Side-chain changes in a nanobody modelled against a NifU C-terminal domain protein

The target was a bacterial NIF system FeS cluster assembly NifU C-terminal domain-containing protein.

Target sequence: MVSKEAVIEALETIRPFLQRDGGDLEFVDVDENGAVYVRLLGVCGGCPISNLTLKNLIESQLAEMVEGVTEVIDLTGEE

Starting nanobody, numbered sequentially along the chain: QVQLVESGGGLVQAGGSLRLSCAASGSISDFHLMGWYRQAPGKQRELVAVIFRSGSRYYADSVEGRSTISSDNAKNTVYLQLSSLKPEDTAVYYCNALSRTDYESGRYERYWGQGTQVTVSS

This is the structural model for those sequences.
Amino acid sequence: MVSKEAVIEALETIRPFLQRDGGDLEFVDVDENGAVYVRLLGVCGGCPISNLTLKNLIESQLAEMVEGVTEVIDLTGEE
Amino acid sequence: QVQLVESGGGLVQAGGSLRLSCAASGSISDFHLMGWYRQAPGKQRELVAVIFRSGSRYYADSVEGRSTISSDNAKNTVYLQLSSLKPEDTAVYYCNALSRTDYESGRYERYWGQGTQVTVSS
């Protein structure tokens, strides 16, 4: 079972790196399978990193920090 | 094959209300979430609201306080009630669902409806 509190704390350590480039993230929920739902916020003007690449980076970091996290799902609506 | 069919869109005056429906071809309890997105002309598709299988709900800031997402499992339908509508709410509204299609890989798959037009006139 994944700790919602642990996920939120872990995401708080990640947010400064996003905020440095004009972005951010918002925690939405975590499900019983360890999927963490977020919204990627802001616009990185001229940023070369796609939301998919950013989501994969966040997923890798979060899985190392929090036991039971399986993936990160971005709810911004990009395909 | 999962199919999502939206209805309830139309023309409405500013300040009015509208209820959108999304009927699913299967049981909505099998989805991890269902939700609504919208796309205005020339803009990217954006999140409006999500209802999770747990019953938790999430709303984008742009509609918070003016929208309610709900579900009726007996009818396999998710609803989006919009109120205090503004011209900037004009968009095609899409229903979306997320389910796991390959549990061994952990993959989730998104399903989209065809969209329903909402037009808010002043």

All structures and binding outcomes described here were computed, and none was measured.

The first candidate combined R53K and S56Y in CDR2. R53 had formed a salt bridge with target E32, while S56 grazed target D29. The candidate scored below the starting design, which remained the baseline. It could not be placed reliably, perhaps because lysine reached less well or tyrosine was too bulky.

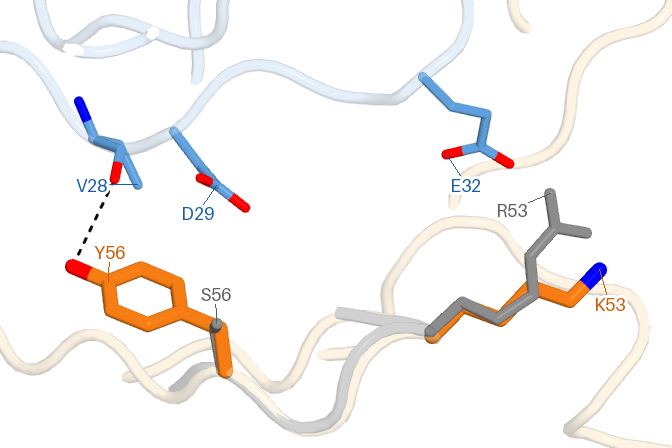
R53K and S56Y near target V28, D29 and E32, with old side chains gray, new ones orange and target residues blue. Dashes in these pictures mark polar contacts in a single prediction; the description keeps to bonds found in a majority of the models.

Next came L33T in CDR1 and F52Y in CDR2. L33 had rested on target Y37, and F52 on target V28, D29 and Y37. Predicted affinity was far lower, with no dependable pose. Both changes added a hydroxyl to a nonpolar contact, which may have been costly to bury.

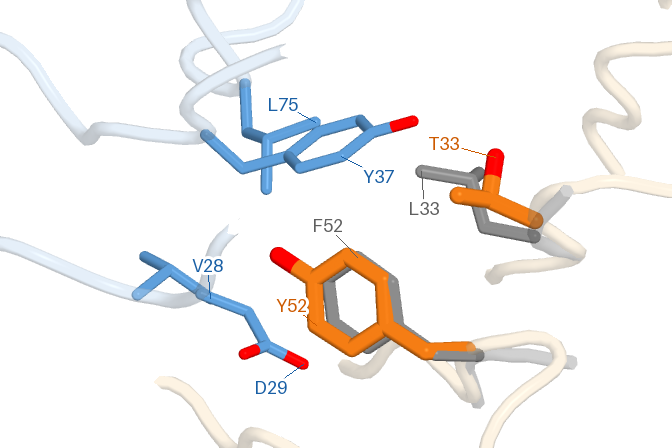
L33T and F52Y, overlaid on the baseline pose, with target V28, D29, Y37 and L75.

R53K was then paired with R100L in CDR3, altering the arginines that touched target E32 and N33, respectively. This candidate underperformed in silico, and its placement was uncertain. Losing a positive charge beside an acidic surface may have contributed, although R53K could also have been responsible.

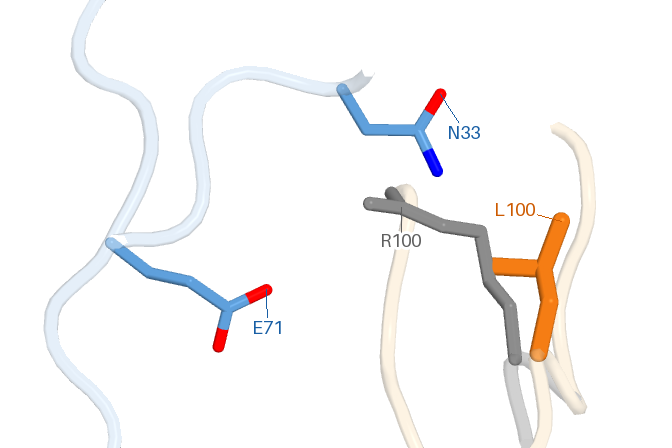
R100L, overlaid on the baseline pose, with target N33 and E71.

Y58W in CDR2 and Y108I in CDR3 replaced two tyrosines. Y58 had hydrogen-bonded to target E26 and R39 and lain against both and V28. Y108 had hydrogen-bonded to target D31 and N33 and covered A35, E71 and I73. The modelled interface improved, and both changes entered the baseline. W58 retained contact with V28 and R39, and I108 with I73. Binder H32 lost a hydrogen bond to target N33 and binder L98 left target Y37, but binder L33, Y37 and L47 all gained contact with target L75. Closer nonpolar packing may have outweighed the lost hydrogen bonds.

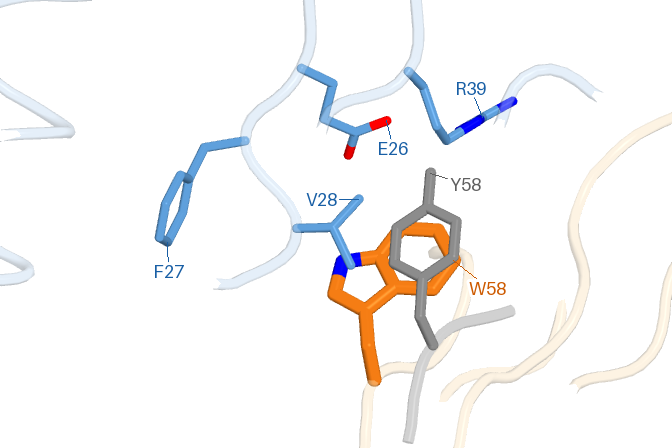
Y58W with target E26, F27, V28 and R39.

R107E reversed the charge of a CDR3 residue that had no lasting contact with the target. The candidate scored level with the baseline and was not kept. The glutamate made no steady contact either, which probably explained the tolerance.

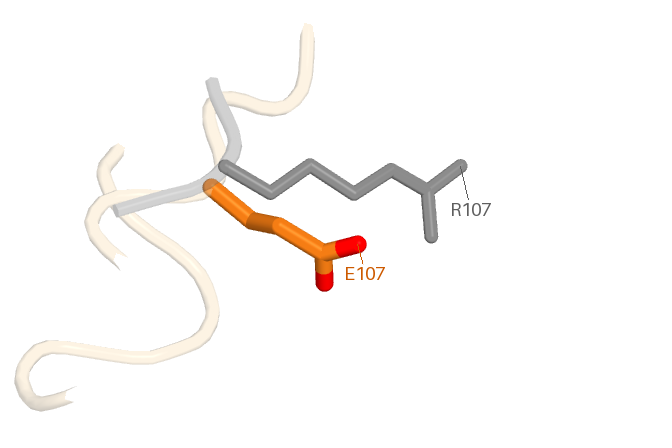
R107E, with no target residue near enough to be drawn.

I108Y restored the original tyrosine where isoleucine lay against target I73. The modelled interaction got weaker. Tyrosine still touched I73 but did not regain its hydrogen bonds, suggesting that, with W58 present, a compact aliphatic side chain fitted this strand better.

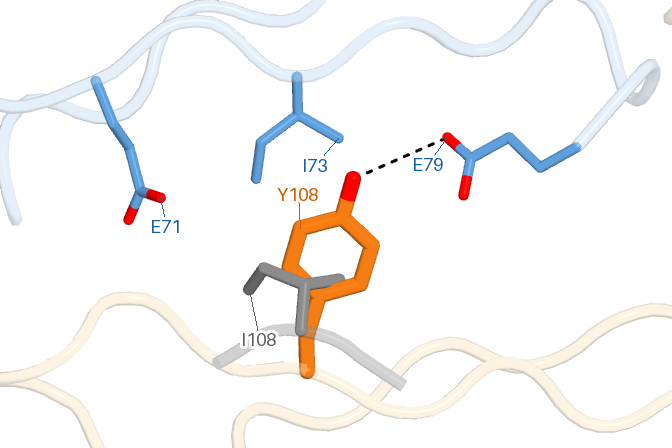
I108Y with target E71, I73 and E79.

F52L and S56M were tested together. F52 covered target V28, D29 and Y37, and S56 now hydrogen-bonded to D29. The candidate scored far below the baseline and had no reliable pose. Leucine lacks the flat ring and methionine the hydroxyl, so either loss could have mattered.

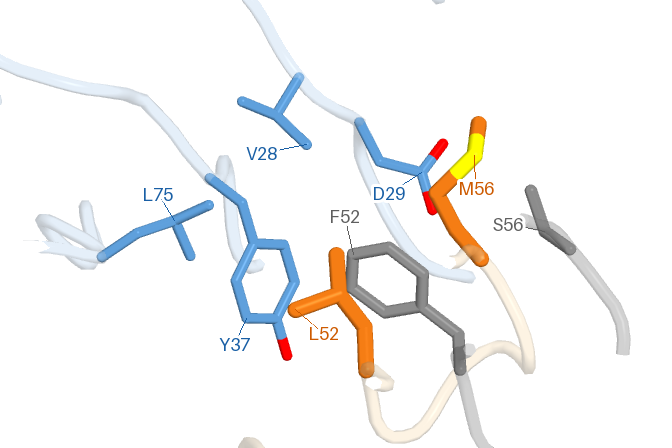
F52L and S56M with target V28, D29, Y37 and L75.

R110L changed a CDR3 arginine that hydrogen-bonded to the backbone of target D74 and formed a salt bridge with target E79. The modelled interface deteriorated sharply, leaving the placement uncertain. A leucine side chain can make neither interaction, so the arginine probably served as an anchor.

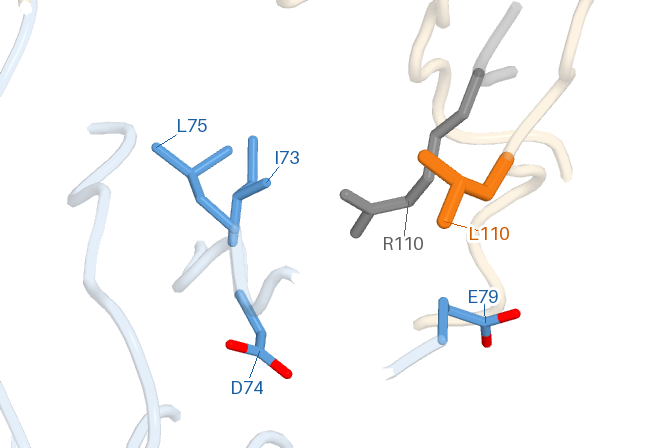
R110L with target I73, D74, L75 and E79.

The following candidate carried L33M and R100K. In the baseline, L33 touched target Y37 and L75, and R100 paired with target E71. Predicted affinity was essentially unchanged, and the baseline stood. M33 touched only L75, while K100 formed salt bridges with target D31 and E71. Both changes conserved the original chemistry, although a small loss and gain might have cancelled.

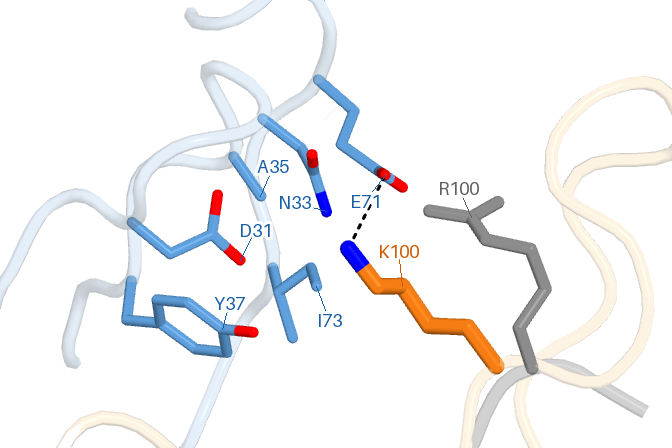
R100K with target D31, N33, A35, Y37, E71 and I73.

F52N and R100A removed the ring lying on target V28, D29 and Y37 and the charge paired with target E71. The candidate underperformed by a wide margin in silico. No trustworthy pose emerged, plausibly because a packing surface and a salt bridge were lost together.

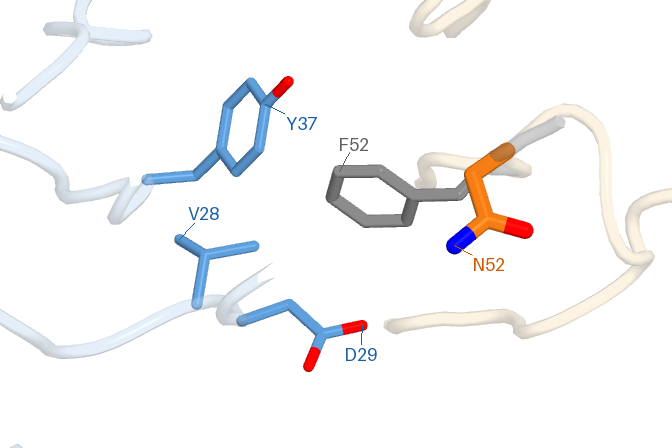
F52N, overlaid on the baseline pose, with target V28, D29 and Y37.

R53S and S56A trimmed two CDR2 side chains. R53 by then only brushed target E32, whereas S56 hydrogen-bonded to target D29. Predicted affinity was lower. S53 made no steady contact and A56 scarcely reached D29, although binder W58 gained a hydrogen bond to the backbone of target F27. The missing hydroxyl or the reduced positive charge may have caused the decline.

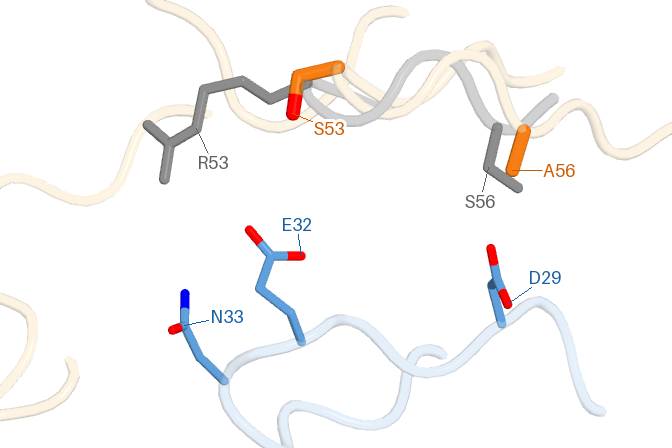
R53S and S56A with target D29, E32 and N33.

I108K put a charge in place of the isoleucine resting on target I73. This candidate scored below the baseline. K108 still touched I73, now joined by binder L98, and formed a salt bridge with target E71. However, binder R100 lost its own bridge to E71, and binder S56 its bond to target D29. The lysine appeared to compete for a partner that was already engaged.

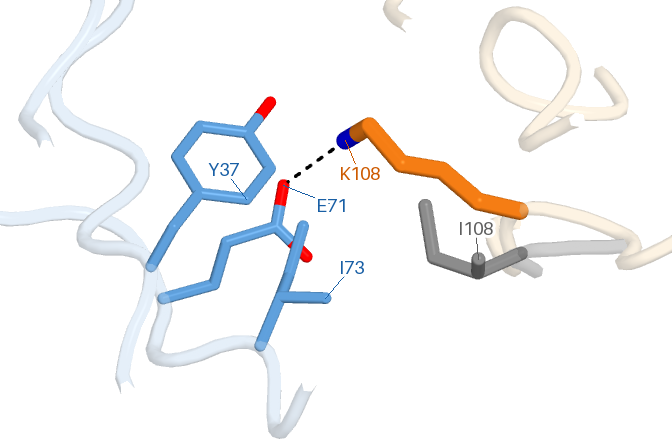
I108K with target Y37, E71 and I73.

H32E altered a CDR1 histidine in marginal contact with target D31 and Y37. The modelled interaction got stronger, and the change was carried forward. The new glutamate sat close to target D31, where like charges should repel, so the contacts did not explain the gain.

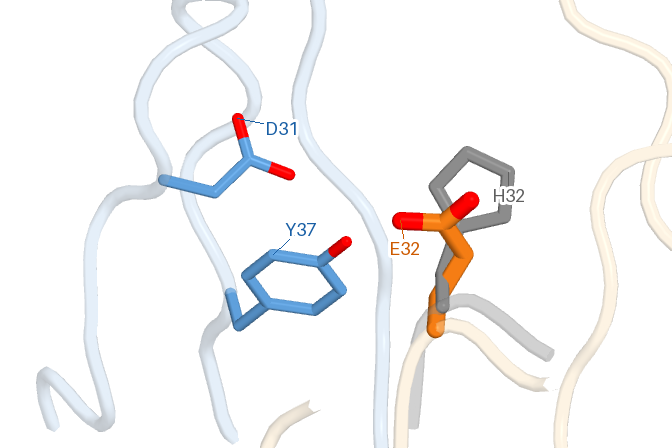
H32E with target D31 and Y37.

T101V and G106K were introduced together in CDR3. T101 had no stable target contact, and G106 only skimmed target E71. The candidate outperformed the baseline in silico and replaced it. V101 made no steady contact, but K106 formed a salt bridge with E59 on a target helix, hydrogen-bonded to the backbone of target T70 and lay along E71. Binder Y103 also settled against target N33. Reaching a previously unpaired acid was a plausible explanation, though neither change was tested alone.

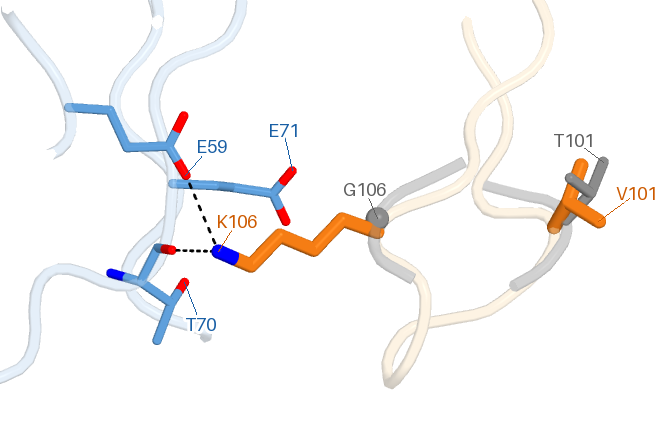
T101V and G106K with target E59, T70 and E71.

W58V and R100N replaced the indole on target V28 and R39 and the arginine paired with target E71. Predicted affinity was much lower, and the nanobody could not be positioned with confidence. Valine may have been too small to span that patch, and asparagine cannot form a salt bridge.

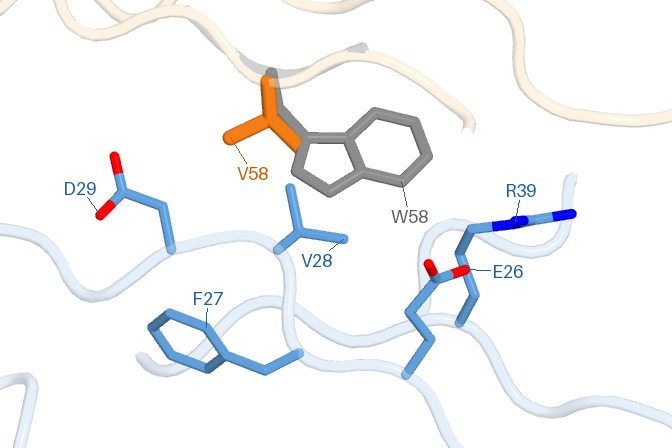
W58V, overlaid on the baseline pose, with target E26, F27, V28, D29 and R39.

L33Y and W58F changed the leucine on target Y37 and L75 and the tryptophan on target V28 and R39. The modelled interface deteriorated markedly. Both new rings kept those partners, and F58 added target E26, but the pose shifted and binder Y103 lost a hydrogen bond to target N33. The larger residue at 33 or the smaller one at 58 may have disturbed the fit.

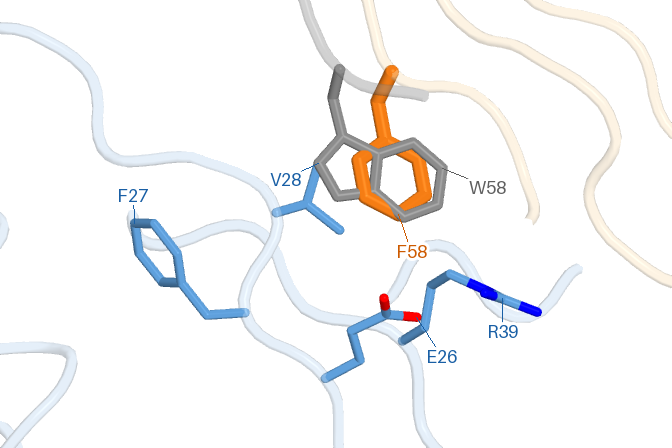
W58F with target E26, F27, V28 and R39.

R110Y replaced the arginine bonded to the backbone of target D74. The candidate scored well below the baseline and lacked a dependable pose. Although tyrosine can donate a hydrogen bond, it probably could not reproduce the reach and charge of arginine.

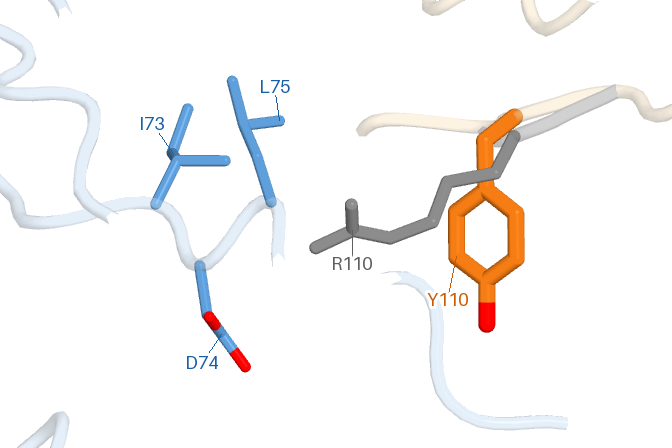
R110Y, overlaid on the baseline pose, with target I73, D74 and L75.

R110Y was also combined with F52K, altering both the bond to target D74 and the ring on target V28, D29 and Y37. The modelled interaction got far weaker. The nanobody adopted a different pose, with K52 contacting target N56, E59 and S60, and Y110 lying on target C47 and P48. These contacts more likely reflected loss of the original site than a useful alternative.

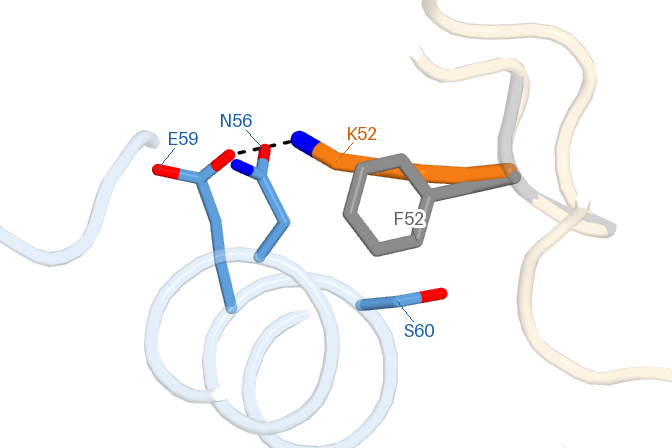
F52K with target N56, E59 and S60, with the earlier binder overlaid on the variant's pose.

The best design carried H32E, Y58W, T101V, G106K and Y108I. It scored far above the starting nanobody and had a confidently predicted interface.

Final sequence: QVQLVESGGGLVQAGGSLRLSCAASGSISDFELMGWYRQAPGKQRELVAVIFRSGSRWYADSVEGRSTISSDNAKNTVYLQLSSLKPEDTAVYYCNALSRVDYESKRIERYWGQGTQVTVSS

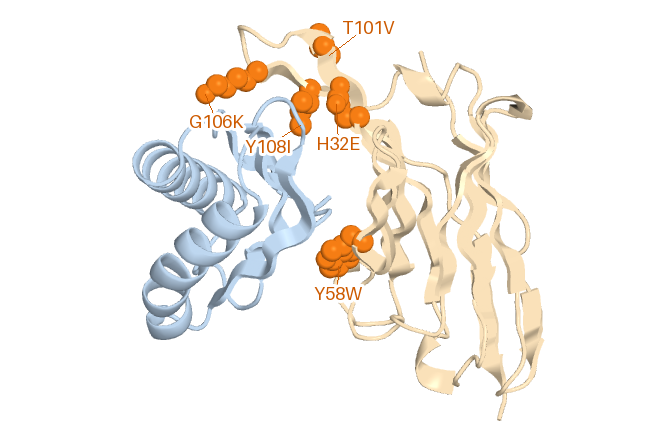
The final complex, with the target pale blue, the binder pale orange and the changed side chains as orange spheres.

Overall, the predictions favored nonpolar packing across the target's strands, bordered by polar and basic side chains. Binder F52 and W58 together covered target V28, D29, Y37 and R39, while binder L33, Y37 and L47 gathered on target L75. Against target I73, isoleucine at binder position 108 was preferred to tyrosine or lysine. At the margins, the models favored arginine at 110 for the backbone of target D74, arginine or lysine at 100 for target E71, lysine at 106 for target E59, and serine at 56 for target D29. Glutamate was preferred to histidine at binder position 32, for unclear reasons.

The clearest changes to avoid, according to the predictions, were replacing binder R110 and adding a charge at 108 that competed for target E71. Every candidate that replaced binder F52 or S56, shrank W58 or neutralized R100 also scored lower, although each carried a second change that could share the responsibility.